Client: What is the starting design, and how does it sit on its target?

Consultant: It is a 66-residue minibinder against a rhodanese domain-containing protein from Butyrivibrio.

Client: Here is the target sequence: MLRFELINSKEMDKYVGNKHAMIIDVRDKTEFNEMHITDAVNIPIEKLEAMYDKMPKDFIYVLYCNGGGTGILAAKELFDRGHITRALLGGINAYDGNYIESE

And the starting binder: PNYEGLTDAERVRLIAIYFLAAVVSVYREAAKTSPEDAEDLMDLIEFTMERQDLDEEALEEAFRLA

Predicted complex (target, then binder):
């Protein structure tokens, strides 16, 4: 199993409902409330950076942002700290899967 | 954390408690200086509990660990 991977929408959908994974939306609260992937938790990048060294290593962390850049960087930072991570290629803007919701 | 002898569900619960403890530690620091950040982190605590089917016992343990 690769410890760091870029994933597409079909692969993302397999993480929805998977309790061994945490889907993390690193966008602003406003963007999250308007539209996000089902089961995602919202941790804006500044708050996530404060958690990097405290997060358990036994989850798979699946990260996304709007266009993929920030999500990839965050996934890479967590990977460098020994975590298993995935980043959604193209972010939520490119997401064409089945699991969108709003707050 | 020691996963020996745990079912898969028990292991996931323990991992989730440790994740919750990480959030609680950031929440405690935010509560000192930023009511808005503290509120956002409390929302994250609640969503994590819902997402991982955690109860108040898990939350109490997370506060103790943090």
């Amino acid at each position: 199993m690769l410890r760091f991977e870029l994933i597409n929408s079909k692969e993302m959908d397999k993480y929805v409902g998977n309790k061994h994974a945490m889907i993390i939306d690193v966008r602003d609260k406003t963007e999250f409330n308007e539209m996000h992937i089902t089961d995602a938790v919202n941790i804006p990048i500044e708050k996530l950076e404060a958690m990097y060294d405290k997060m358990p290593k036994d989850f798979i962390y699946v990260l996304y942002c709007n266009g993929g850049g920030t999500g990839i960087l965050a996934a890479k930072e967590l990977f460098d700290r020994g975590h298993i991570t995935r980043a959604l290629l193209g972010g939520i803007n490119a997401y064409d899967g089945n699991y969108i919701e709003s707050e | 954390p020691n996963y020996e002898g745990l079912t898969d569900a028990e292991r996931v619960r323990l991992i989730a408690i440790y994740f919750l403890a990480a959030v609680v530690s950031v929440y405690r620091e935010a509560a000192k200086t930023s009511p808005e950040d503290a509120e956002d982190l409390m929302d994250l605590i609640e969503f994590t509990m819902e997402r991982q089917d955690l109860d108040e016992e898990a939350l109490e343990e997370a506060f103790r660990l943090a």

Consultant: All structures and outcomes here are computed, so experiments could tell a different story. The binder's first helix lays Phe19 into a hydrophobic patch formed by the target's Met22, Met51, Met55, Pro56, Phe59 and Tyr61. Its second helix runs past the target's Val41 and Ile43, with acidic side chains meeting target lysines. This design is our first reference.

Client: What does Phe19 to Met do?

Consultant: Predicted binding is weaker. Methionine reaches most of the same patch but misses the target's Tyr61, suggesting that a flat ring fills the space better.

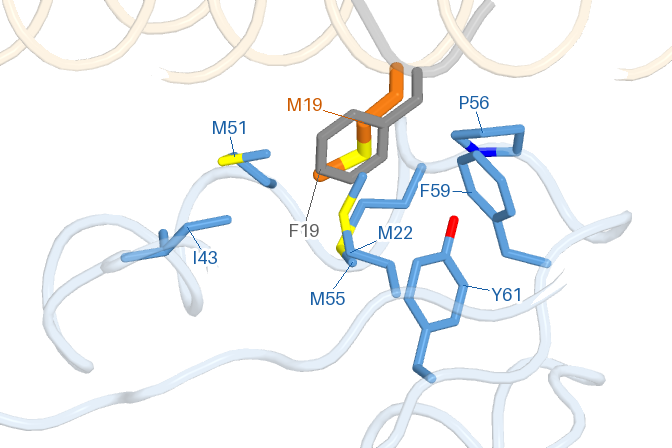
Binder Phe19 to Met near target Met22, Phe59 and Tyr61, with the old side chain gray, the new one orange and target residues blue. The close-ups each come from a single predicted structure, whose polar contacts are dashed; only those that persist from model to model count as bonds in the text.

Client: And Arg11 to Gly with Arg51 to Gln?

Consultant: That variant scores far below the reference, with no reliable binding pose. Arg11 only grazes the target's His20, whereas Arg51 makes hydrogen bonds with target Lys19 and Asp39. Glycine can also destabilize a helix, so either edit could be responsible.

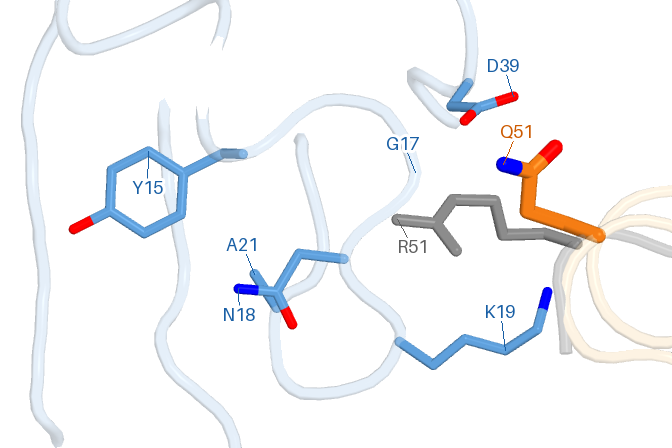
Binder Arg51 to Gln, overlaid on the reference pose near target Lys19 and Asp39.

Client: What about Tyr3 to Arg with Phe19 to Trp?

Consultant: Predicted affinity falls. Arg3 fails to keep the tyrosine's hydrogen bond and packing with target Asp58. Tryptophan covers the old patch and adds target Ile43, but binder Val23 and Gln52 lose contacts. The larger ring may displace its neighbors, though the edits cannot be separated.

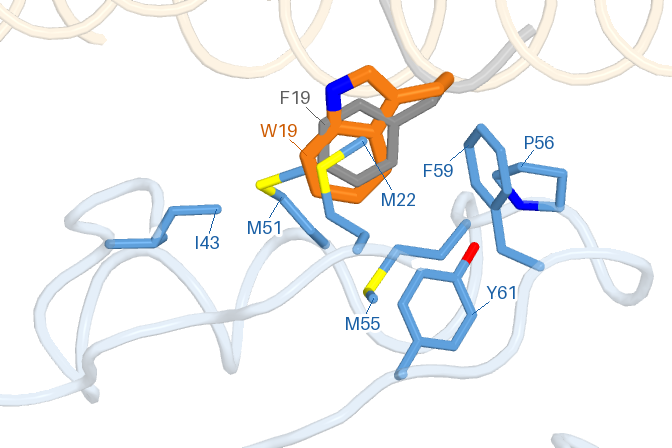
Binder Phe19 to Trp among target Met22, Ile43, Met51 and Phe59.

Client: How does Leu41 to Ala fare?

Consultant: The modelled interaction gets much weaker. Leucine rests against the target's Lys47, which alanine hardly reaches, and binder Asp37 and Val26 also lose packing. Lysine's long hydrocarbon stem probably benefits from a sizable nonpolar neighbor.

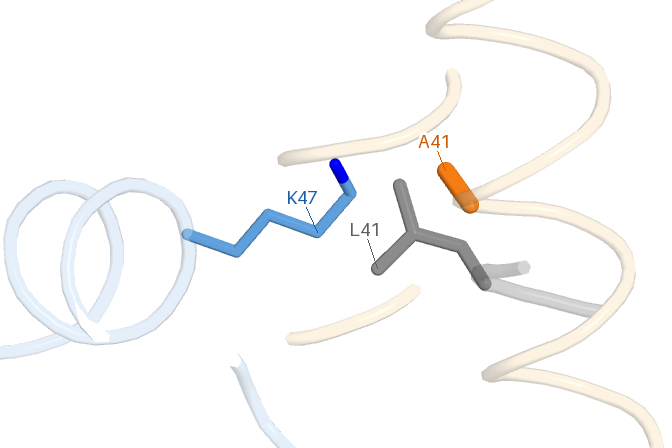
Binder Leu41 to Ala beside target Lys47.

Client: Arg51 to Ser?

Consultant: It is strongly disfavored by the calculation, which finds no convincing pose. Serine is presumably too short to replace arginine's contacts with target Asp39.

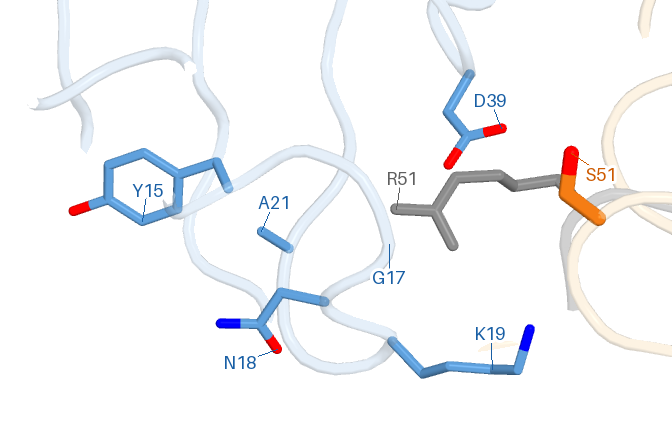
Binder Arg51 to Ser, overlaid on the reference pose near target Lys19 and Asp39.

Client: What happens with Ile15 to Thr and Val26 to Leu?

Consultant: Predicted binding is stronger, and this variant becomes the reference. Threonine keeps isoleucine's contacts with target Pro56, Asp58 and Phe59. Leucine extends beyond valine's partner, target Ala50, to Lys47 and Met51. Binder Arg11 also gains a salt bridge to target Asp58, and Arg51 now pairs with target Glu101 and Glu103. The added packing plausibly helps, but neither edit can take sole credit.

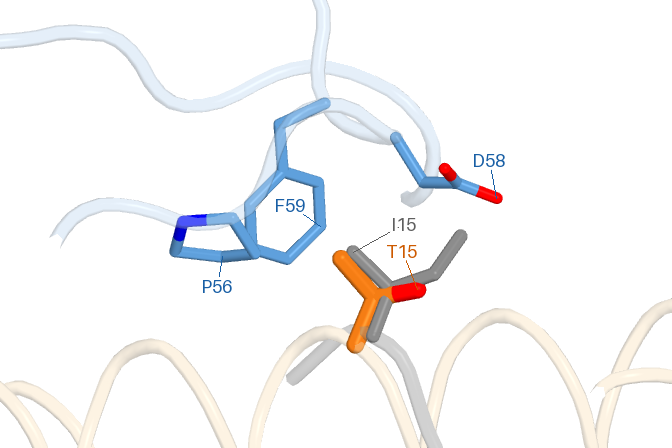
Binder Ile15 to Thr beside target Pro56, Asp58 and Phe59.

Client: From there, what does Tyr3 to Glu do?

Consultant: Predicted affinity falls sharply. Tyrosine leans on the target's Asp58, while glutamate finds no lasting partner. Charge repulsion may contribute, but arginine also failed to hold this contact, so the missing ring may matter more.

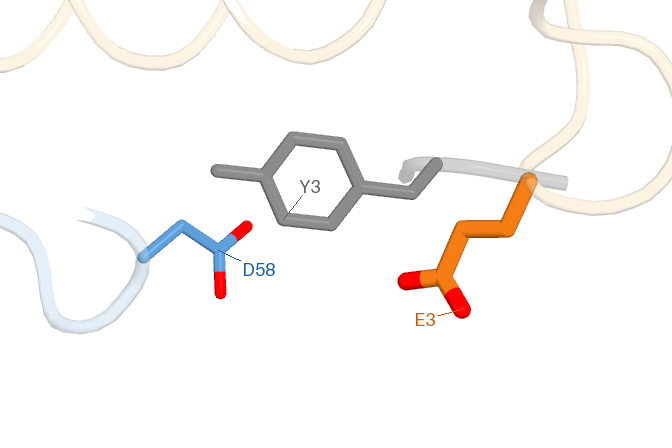
Binder Tyr3 to Glu near target Asp58.

Client: And Arg11 to Tyr with Thr48 to Met?

Consultant: The pair scores far below the reference. Tyr11 trades the salt bridge with target Asp58 for a hydrogen bond, and binder Tyr3 loses its contact there. Met48, like threonine, only skims the target. I suspect the disruption around Asp58, although both edits remain candidates.

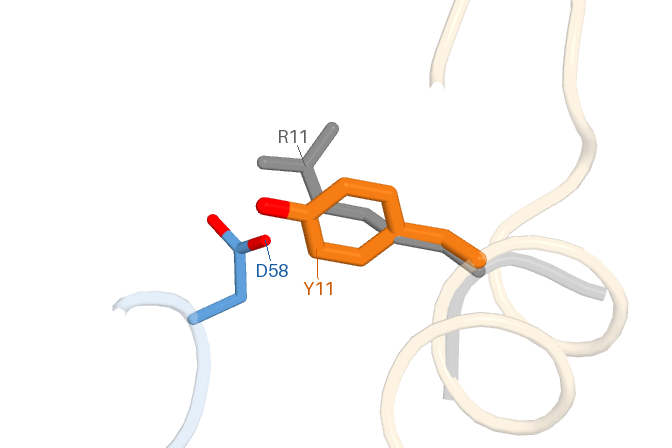
Binder Arg11 to Tyr beside target Asp58.

Client: What about Thr48 to Asn?

Consultant: Predicted binding is essentially unchanged, so the reference stays. Threonine brushes target Val41, and asparagine brushes Val41 and Met22. Neither seems to contribute much.

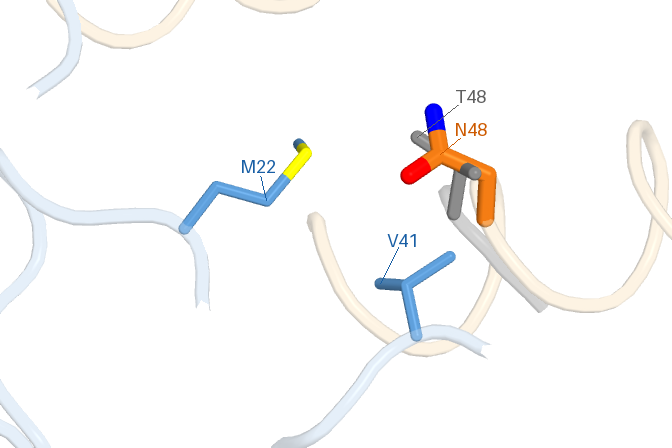
Binder Thr48 to Asn near target Met22 and Val41.

Client: And Arg51 to Gln by itself?

Consultant: The modelled interaction gets far weaker, with no dependable pose. Arginine lies against target Asp39 and bridges to Glu101 and Glu103. Shorter, neutral glutamine cannot form those salt bridges, and probably lacks the reach for this acidic corner.

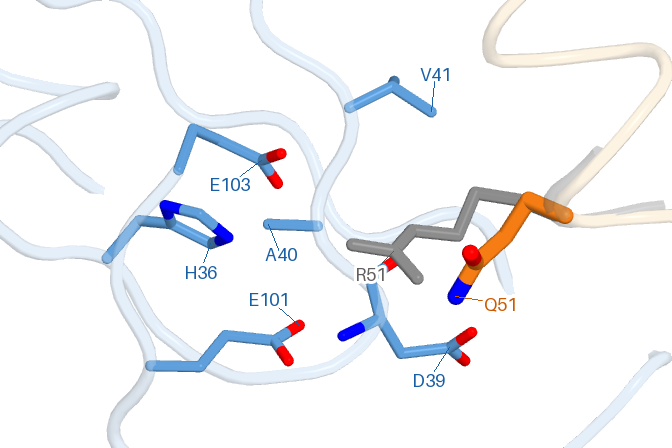
Binder Arg51 to Gln, overlaid on the reference pose near target Asp39, Glu101 and Glu103.

Client: How about Asp8 to Glu with Asp40 to Asn?

Consultant: Together they are disfavored by the calculation. Glu8 keeps the hydrogen bond to target His20 and adds packing, while Asn40 turns a salt bridge with target Lys29 into a hydrogen bond. Binder Leu41 also slips off target Lys47. Either loss might explain the result.

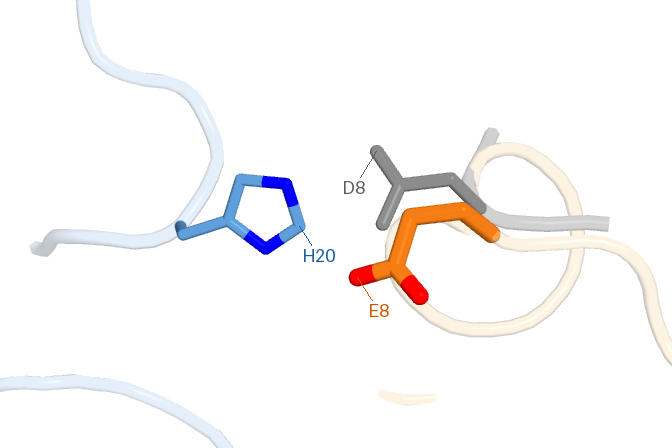
Binder Asp8 to Glu beside target His20.

Client: Gln52 to Phe?

Consultant: It scores level with the reference and is not kept. The ring adds target Lys19 and Phe59 to glutamine's contact with Met22, but binder Arg51 loses its bridge to target Glu101. The changes may cancel.

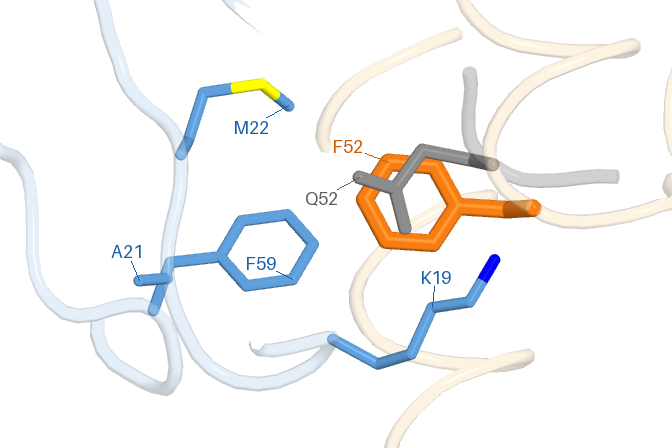
Binder Gln52 to Phe near target Lys19, Met22 and Phe59.

Client: What do Arg11 to Lys and Arg51 to Met do?

Consultant: Predicted affinity falls. Despite its charge, Lys11 does not hold on to target Asp58. The binder's new Met51 still touches target Asp39 but cannot bridge to the glutamates. A pose survives, unlike with glutamine or serine, hinting that a long nonpolar chain supplies part of what arginine offers.

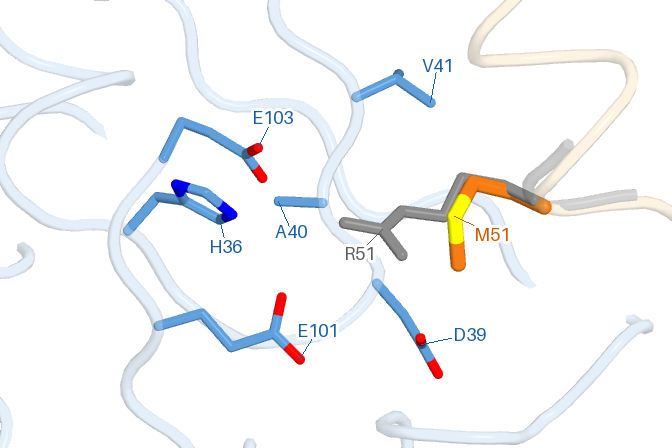
Binder Arg51 to Met near target Asp39, Glu101 and Glu103.

Client: And Thr15 to Val?

Consultant: Predicted binding is weaker. Valine is similar in shape and touches the same target residues, Pro56, Asp58 and Phe59, but binder Arg11 loses its bridge to Asp58. That bridge is also absent with isoleucine, so threonine's hydroxyl may better suit this polar edge.

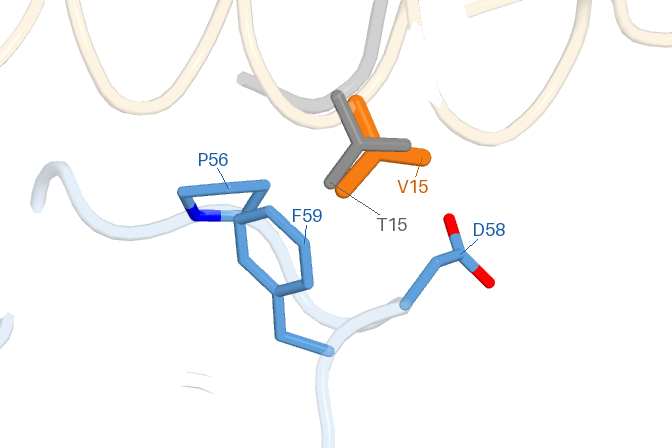
Binder Thr15 to Val beside target Pro56, Asp58 and Phe59.

Client: What about Phe47 to Asp?

Consultant: It scores above the reference and replaces it. The ring's contacts with target Phe32 and Val41 vanish, and aspartate has no consistent partner. Meanwhile, binder Arg51 gains a hydrogen bond to the backbone of target Ala40, and Asp37 and Leu44 regain packing. The helix may settle better, but the contacts do not clearly explain the gain.

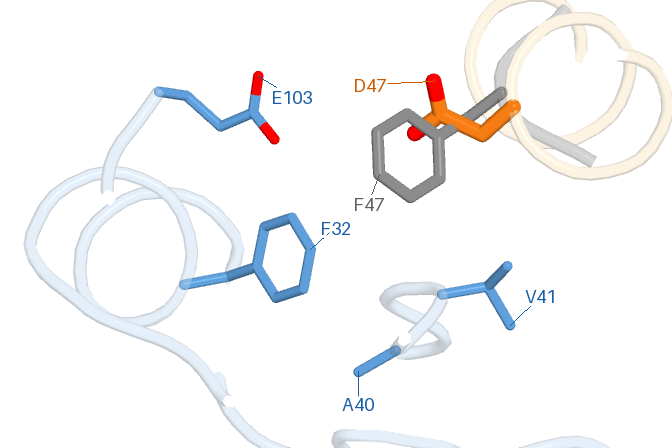
Binder Phe47 to Asp near target Phe32, Val41 and Glu103.

Client: And Leu44 to Ala?

Consultant: The modelled interaction gets stronger, making this the reference. Leucine presses against target Val41 and Ile43, while alanine only grazes Val41 and Asn42. Binder Asp40 loses its bridge to target Lys29, but Phe19 now reaches target Ile24 and Ile43, and Ala22 meets target Met51. Removing bulk may let the first helix sit deeper.

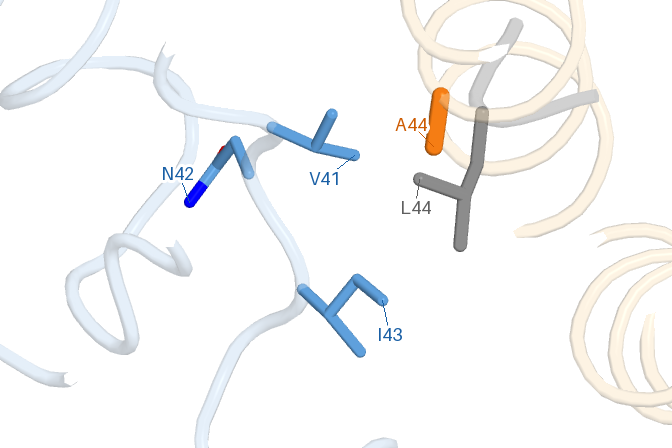
Binder Leu44 to Ala near target Val41, Asn42 and Ile43.

Client: Which design comes out best overall?

Consultant: That last one, which scores far above the start and has a confidently predicted interface. It carries Ile15 to Thr, Val26 to Leu, Leu44 to Ala and Phe47 to Asp.

Its sequence is: PNYEGLTDAERVRLTAIYFLAAVVSLYREAAKTSPEDAEDLMDAIEDTMERQDLDEEALEEAFRLA

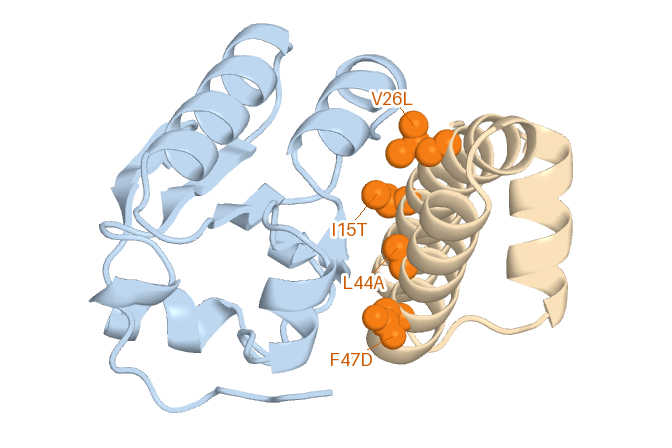
The whole final complex, with the target pale blue, the binder pale orange and side chains that differ from the start as orange spheres.

Client: So what does this target want from a binder?

Consultant: The predictions favor a hydrophobic center with well-placed polar edges. On the binder, that means phenylalanine at 19 for the target's methionine-rich patch and leucine at 41 against target Lys47. Leucine at 26 fits beside it, though it only appears as part of a pair of edits. Around target Asp58, they favor tyrosine at 3, threonine at 15 and probably arginine at 11. Position 51 wants a long, positive arginine for the acidic corner around target Asp39.

Binder positions 48 and 52 tolerate the single edits tried. Alanine at 44 and aspartate at 47 are favored over larger hydrophobic residues, even though Asp47 ends up near the like-charged target Glu103. The predictions argue against shrinking Leu41, replacing Arg51 or the rings at 3 and 19, and assuming that more direct contact always helps.